Q: The target is the replication/maintenance protein RepL from Streptomycetaceae.

Target sequence: MRVVTEFEYAKPRAPHKMMGKRGWSVVSNAFLSQVLAPVIAAKGMTPTEVAVLLYCMGEQEEGILVIKTQQTIANFLALPRTNVSAALTRIENWHMIRRDKKDRTVYQVNPTLCFKGNGDAQQEMLDTAMLMRLGPGDFPDLVVPTPKPRKPRAKKEQKP

Starting minibinder: SRARRALRRVVEENIRGVHEAARSLGGTARLYVERSEGDVVGLIFAVDVKGRSFLVFIRVEIDPNDENIIHVKIVVFERYRRRRHQ

In silico complex, binder last:
């Protein structure tokens, strides 16, 4: 067996124009206008889920967010912890975040949504963490609520 | 498989190596991400040394054309800081 090692120091980009007190993130225009806005307007996300998502997007650095306890988020947002926990699970099911399997305090915000860092680090995060590249079609639960078929099957056979 | 066992061994050696290197420089390393898909493992560390912060990305993969070759790619980014010594 042979091991071939390649080492690279990524050229740092100085983000001086993005140096506000809490910093700045790039945000996907396609995600905002083609996914999030329509889902919120169609009530596909609850206000709690939107708030928790925005909190995660604002607190990540290079896509990484460390949440030692979900109670910290709950206290900050003045929400029940169980609602925060459910919201985190749901936005993870939508591939907007991912909770690390080994360190359960570590979360990744999907860089295709937003990213605080340079574009080379953003690309490396996608590649190394093997995160899903999200587009409008990747959110079946979020795209548009479709009216459920209401009666052809429901009345006769649904209750044995 | 024999190749997947070698892959896992190389991954564990790199995890240990990053922690040891950080410690030898008086710093710390934390494994934030370990993700495996097929013949590829991705690792991301946060490394703090002497007031400087880094992300270390390590991609370990079995060569797609020769299962006796394992590739390791290491990319280091220094993280931006709002204050110079915080």
């Amino acid at each position: 067996m042979r091991v071939v090692t390649e080492f690279e120091y990524a050229k740092p980009r100085a983000p001086h124009k993005m140096m506000g007190k809490r910093g700045w993130s790039v945000v996907s225009n396609a995600f905002l206008s083609q996914v999030l806005a329509p889902v919120i307007a169609a009530k596909g996300m609850t206000p709690t889920e939107v708030a928790v998502l925005l909190y995660c997007m604002g607190e990540q650095e290079e896509g990484i967010l460390v949440i030692k306890t979900q109670q910290t988020i709950a206290n900050f947002l003045a929400l029940p912890r169980t609602n925060v926990s459910a919201a985190l699970t749901r936005i993870e099911n939508w591939h907007m975040i991912r909770r690390d399997k080994k360190d359960r305090t570590v979360y990744q915000v999907n860089p295709t949504l937003c990213f605080k860092g340079n574009g080379d680090a953003q690309q490396e995060m996608l590649d190394t963490a093997m995160l899903m590249r999200l587009g409008p079609g990747d959110f079946p639960d979020l795209v548009v609520p479709t009216p459920k078929p209401r009666k052809p099957r429901a009345k006769k056979e649904q209750k044995p | 498989s024999r190749a997947r066992r070698a892959l896992r061994r190389v991954v564990e050696e790199n995890i240990r190596g990053v922690h040891e290197a950080a410690r030898s420089l008086g710093g710390t390393a934390r494994l934030y991400v370990e993700r495996s898909e097929g013949d590829v493992v991705g690792l991301i560390f946060a490394v703090d040394v002497k007031g400087r912060s880094f992300l270390v990305f390590i991609r370990v993969e079995i060569d797609p054309n020769d299962e006796n070759i394992i590739h390791v790619k290491i990319v280091v980014f220094e993280r931006y800081r709002r204050r110079r010594h915080q």

A: All structures and outcomes here are computed, so better and worse describe predictions rather than measured binding.

Q: The first step is L55G. Binder Leu55, on strand 3, rests against target Glu62. What happens?

A: It ranks worse and is dropped. Gly55 makes no lasting contact, and binder Arg79 loses its salt bridge to target Glu61. Removing the side chain probably leaves this acidic loop less supported.

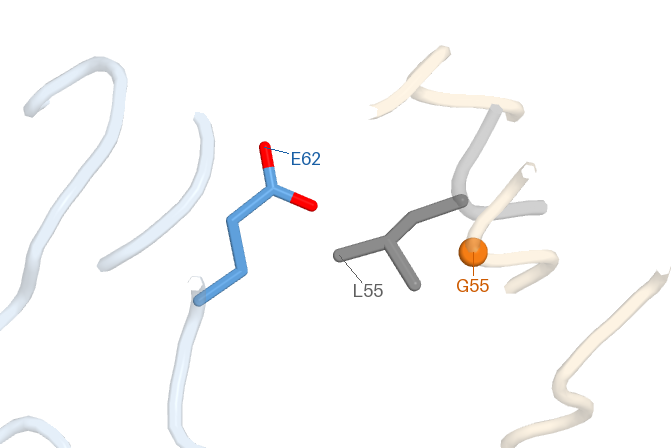
L55G beside target Glu62, with the old side chain gray, the new one orange and target residues blue. Each close-up shows one of several predicted models, with close polar atoms joined by dashes; the discussion ignores those that don't recur across predictions.

Q: What about L55R, replacing the same leucine next to target Glu62?

A: It comes out ahead in the prediction and becomes the working design. Arg55 forms a salt bridge with target Glu62, hydrogen-bonds to its backbone and lies against Ile64. A long, positive side chain seems to suit an acidic loop with a hydrophobic neighbor.

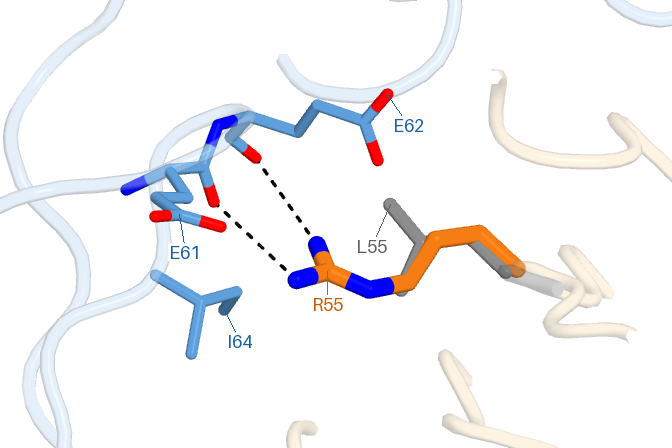
L55R with target Glu61, Glu62 and Ile64.

Q: Next, R55F replaces that arginine and its contacts with target Glu62 and Ile64.

A: That is a large predicted loss, so arginine stays. Phe55 touches both residues but forms neither polar bond, and binder Arg79 no longer nestles against Glu62. Since leucine also lacked those bonds, the rigid ring may be a further problem.

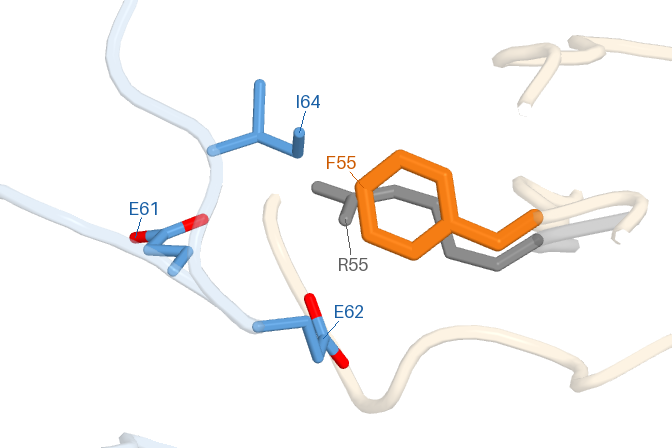
R55F with target Glu61, Glu62 and Ile64.

Q: And E67D? Binder Glu67 sits in a loop, grazing target Met1.

A: The ranking is essentially unchanged, and the mutation is not kept. Asp67 grazes Met1 too, as fits a shorter acid at the interface's fringe.

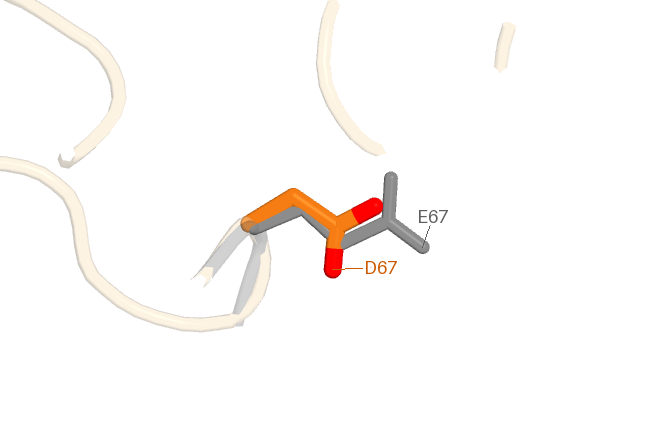
E67D, with no target residue near enough to draw.

Q: Now E37D, R59A and E78D come together. Binder Glu37 touches target Met130, and Arg59 hydrogen-bonds to the backbone of target Asp127. Binder Glu78 bonds with target Tyr9 and the Ala10 backbone, and lies against Tyr9 and Pro12.

A: The set ranks far worse and is discarded. Both aspartates keep the old contacts, while Ala59 loses hold of the target, although binder Lys73 gains a salt bridge to target Glu124. The missing Arg59 bond is a plausible cause, but this step cannot separate the mutations.

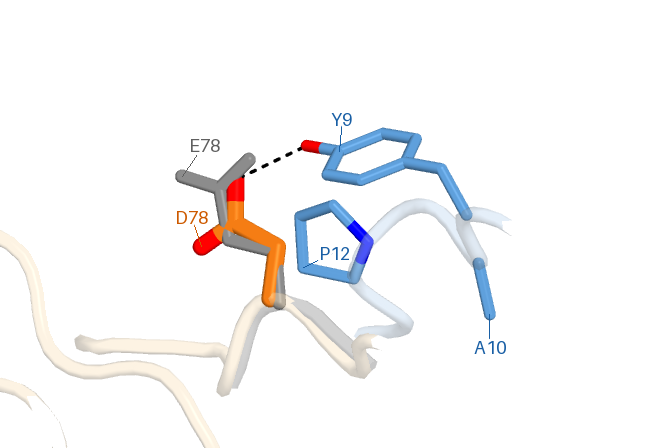
E78D with target Tyr9, Ala10 and Pro12.

Q: How about E37R, V76A and F77R? Binder Glu37 touches target Met130. On strand 4, Val76 contacts target Phe7 and Tyr9 and pairs with the backbone of Glu8 and Ala10, while Phe77 meets target Ala10, Asp120, Ala121 and Glu124.

A: They give a predicted gain, and all enter the working design. Arg37 adds a hydrogen bond to the Met130 backbone. Ala76 gives up Tyr9 but keeps Phe7 and the backbone pairing. Arg77 trades its Glu124 contact for a hydrogen bond to target Asn118. Elsewhere, binder Arg79 loses its packing with target Glu62, and Arg55 loses its salt bridge there, now bonding to the Glu61 backbone. The added hydrogen bonds may outweigh these losses, though no single mutation can be credited.

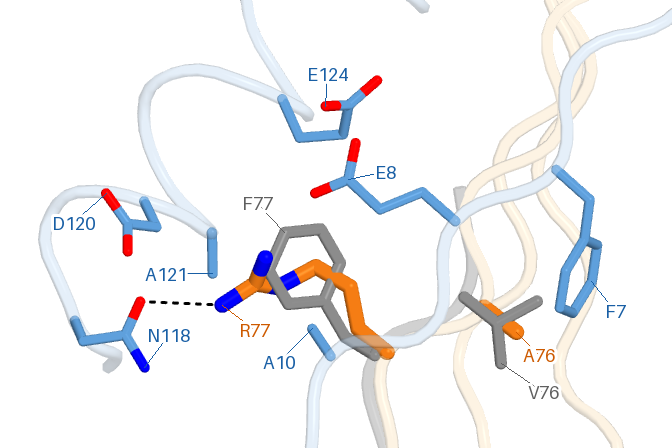
F77R and V76A with target Phe7, Glu8, Ala10, Asn118, Asp120, Ala121 and Glu124.

Q: What does R52L do? Binder Arg52, on strand 3, only brushes target Tyr9.

A: It is expected to hurt badly, so Arg52 remains. Leu52 has no persistent target contact, but losing so faint a touch does not explain the drop.

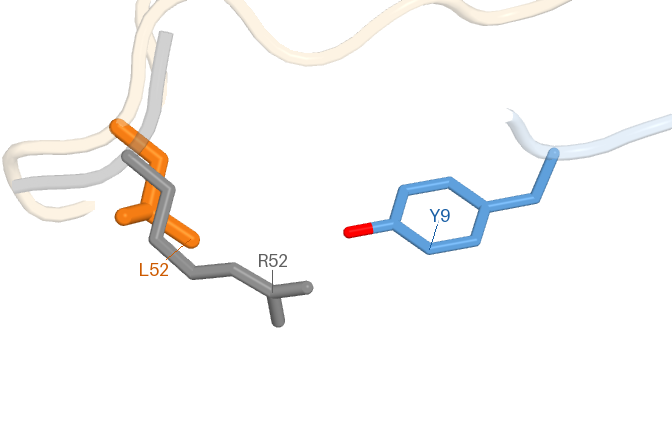
R52L beside target Tyr9.

Q: Then comes V33R, on strand 1, where binder Val33 sits against target Gln108.

A: This falls far behind in the prediction and is set aside. Arg33 merely skims target Arg98. Binder Arg30 loses its hydrogen bond to target Thr105 and Tyr32 its contact with Val66, although binder Ile44 picks up target Ala129. A long positive side chain near Arg98 may shift the strand.

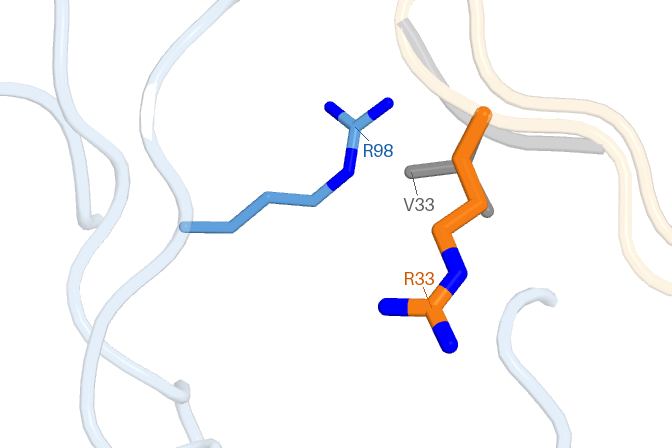
V33R near target Arg98, with the earlier binder overlaid on the new pose.

Q: Take R55K, F57I and A76V. Binder Arg55 holds the target's Glu61 backbone and Ile64, and Phe57 lies on target Glu124, Met125 and Thr128. Ala76 touches target Phe7 and pairs with Glu8 and Ala10.

A: The combination ranks much worse and is not adopted. It yields no reliable bound arrangement, so new contacts cannot be read. Valine was compatible with earlier designs, which casts more suspicion on positions 55 and 57.

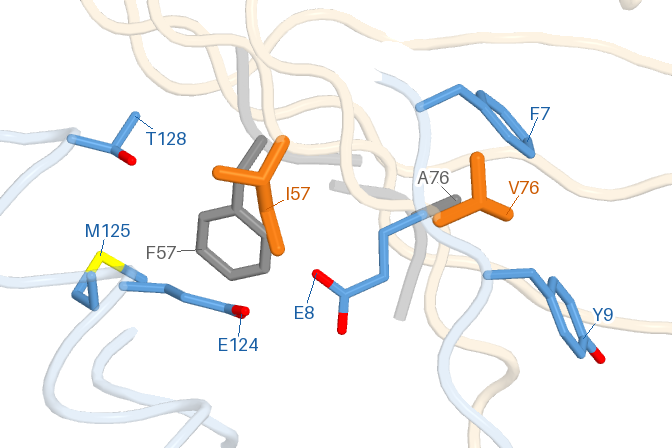
A76V and F57I with target Phe7, Glu8, Tyr9, Glu124, Met125 and Thr128.

Q: What of Y32K, R35F and R55V? Binder Tyr32 covers target Ile64, Val66 and Val106. Arg35 contacts target Arg98 and Met130 and bonds to the Ala129 backbone, while Arg55 meets target Glu61 and Ile64.

A: A heavy predicted loss leaves the working design as it is. Again the binder's placement is uncertain. Putting lysine on a hydrophobic patch and removing the arginines' hydrogen bonds could each contribute.

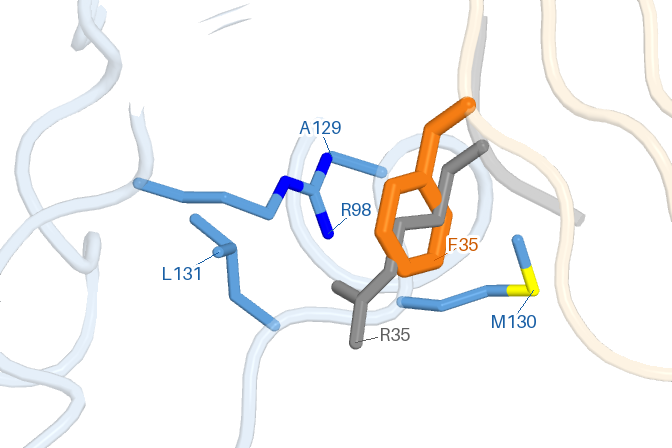
R35F with target Arg98, Ala129, Met130 and Leu131.

Q: The next step combines R37Y, G42V and I70Y. Binder Arg37 touches and bonds to target Met130, and Gly42 is just within reach of target Thr128 and Met130. Ile70 rests on target Met1 and pairs with the backbone of Arg2 and Val4.

A: These rank far worse and are left behind, with no trustworthy pose. Valine might crowd the space that glycine leaves, or the Arg37 bond may be missed, but neither idea is isolated.

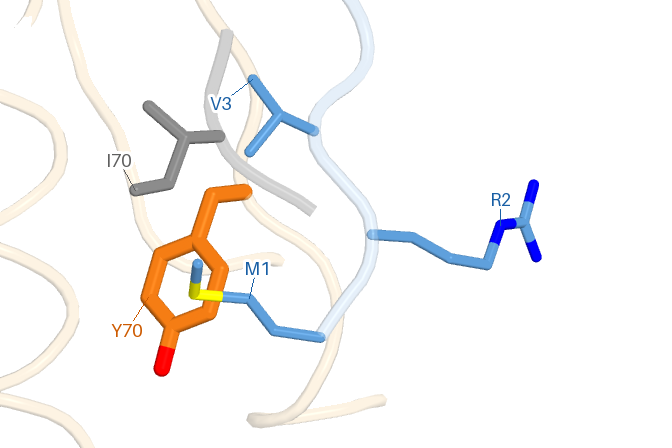
I70Y with target Met1, Arg2 and Val3.

Q: And V41I, I74Y and Y80F? Binder Val41 grazes target Met130. Ile74 touches target Phe7 and pairs with Glu6 and Glu8, and Tyr80 lies along target Arg13, Ala14 and Pro15.

A: They come out behind in the prediction and are not kept. The old contacts at these positions persist, Tyr74 adds target Thr5, and binder Val33 reaches target Ala129. However, binder Ala76 loses target Phe7, and Glu34 loses its hydrogen bond to the backbone contact at target Asp100. The bulkier tyrosine may disturb its neighbors, though the cause is unresolved.

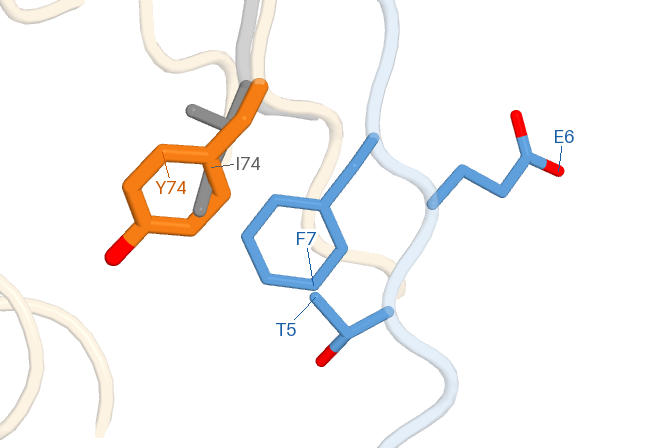
I74Y with target Thr5, Glu6 and Phe7.

Q: What about I70Y alone, where binder Ile70 meets target Met1, Arg2 and Val4?

A: It ranks about level, and Ile70 stays. Tyr70 preserves those contacts. Binder Val10 gains target Met1 and Val3, and Ile74 gains Thr5, while binder Ala6 loses Met1. Backbone pairing probably makes this position tolerant, so the earlier loss involving I70Y likely needed R37Y, G42V or both.

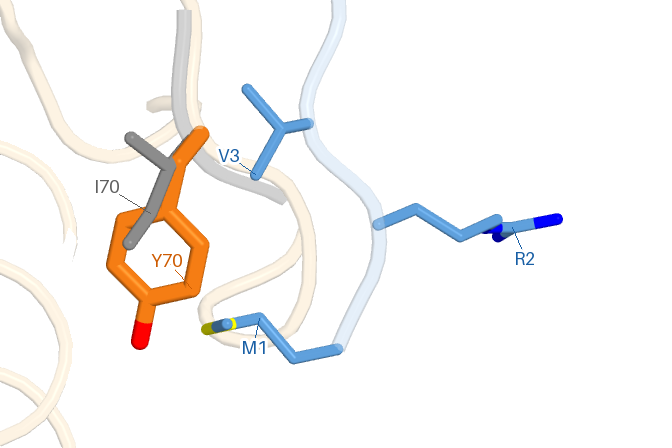
I70Y alone, with target Met1, Arg2 and Val3.

Q: Consider Y32F, R35E and F57M. Binder Tyr32 covers target Ile64, Val66 and Val106. Arg35 sits by the like-charged target Arg98 and engages Ala129 and Met130, while Phe57 spans target Glu124, Met125 and Thr128.

A: The prediction shows a large loss, and none is retained. Glu35 forms salt bridges with target Arg98 and Lys101 but gives up Ala129 and Met130. Phe32 keeps only Ile64, Met57 loses Met125, and binder Glu34 and Val75 lose contacts with target Asp100 and Glu8, respectively. Better charge pairing apparently cannot make up for the combined losses.

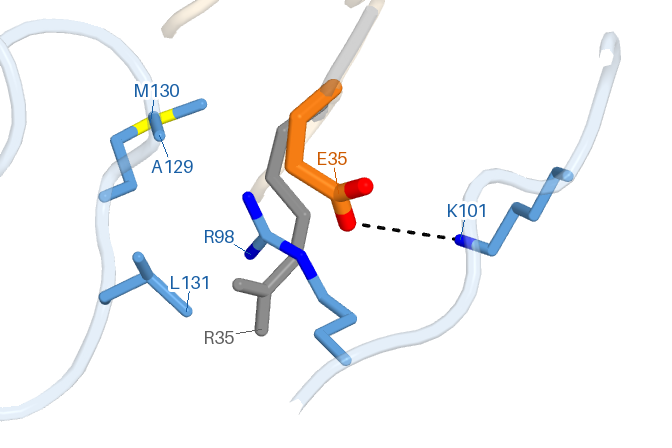
R35E with target Arg98, Lys101, Ala129, Met130 and Leu131.

Q: And R35L by itself, replacing the binder arginine that touches target Arg98 and Met130 and bonds to Ala129?

A: It ranks far worse, so Arg35 stays. Leu35 touches Arg98 and Ala129 but loses the hydrogen bond and Met130. Binder Val33, Glu34 and Arg55 also lose contacts with target Gln108, Asp100 and Glu61, respectively. Arginine's reach and hydrogen bonding seem to be worth the nearby like charge.

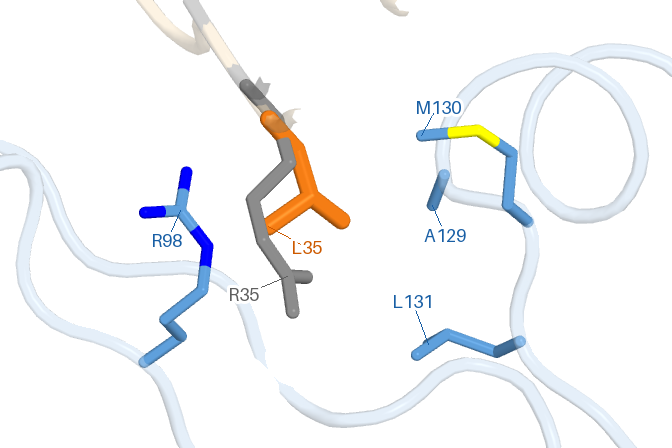
R35L with target Arg98, Ala129, Met130 and Leu131.

Q: Which design is best overall?

A: The one carrying L55R, E37R, V76A and F77R. It ranks far better than the start, with a confidently predicted interface.

Its sequence: SRARRALRRVVEENIRGVHEAARSLGGTARLYVERSRGDVVGLIFAVDVKGRSFRVFIRVEIDPNDENIIHVKIVARERYRRRRHQ

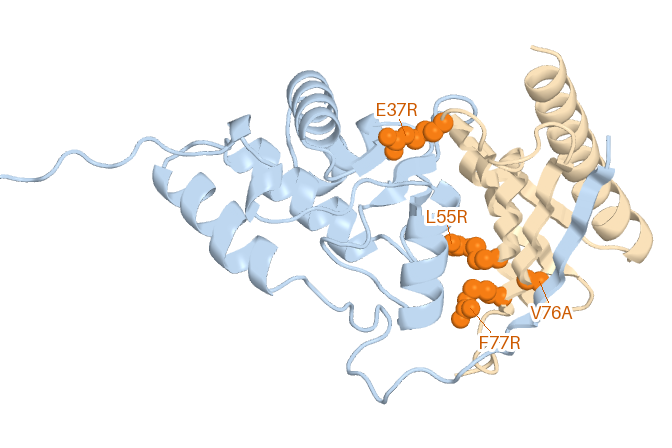
The whole complex, with the target pale blue, the binder pale orange and side chains differing from the start as orange spheres.

Q: What does this target want from a binder?

A: The predictions favor backbone pairing along the target's Arg2 to Ala10 stretch, through binder positions 68, 70, 72, 74, 76 and 78. Around it, they favor Tyr32 on the target's Ile64, Val66 and Val106 patch, compact Val33 by Gln108, and Phe57 on the helix bearing Met125, though Tyr32 and Phe57 were changed only in groups.

Arginine is favored at binder position 55, by the target's acidic loop, and at 35, reaching the Ala129 backbone. Arg37, Arg59 and Arg77 add hydrogen bonds, with support only from combined mutations, and Arg52 is preferred to leucine for unclear reasons. Positions 67 and 70 tolerate the changes tried. The predictions argue against glycine or phenylalanine at 55, arginine at 33, and removing Arg35 merely to relieve a like charge.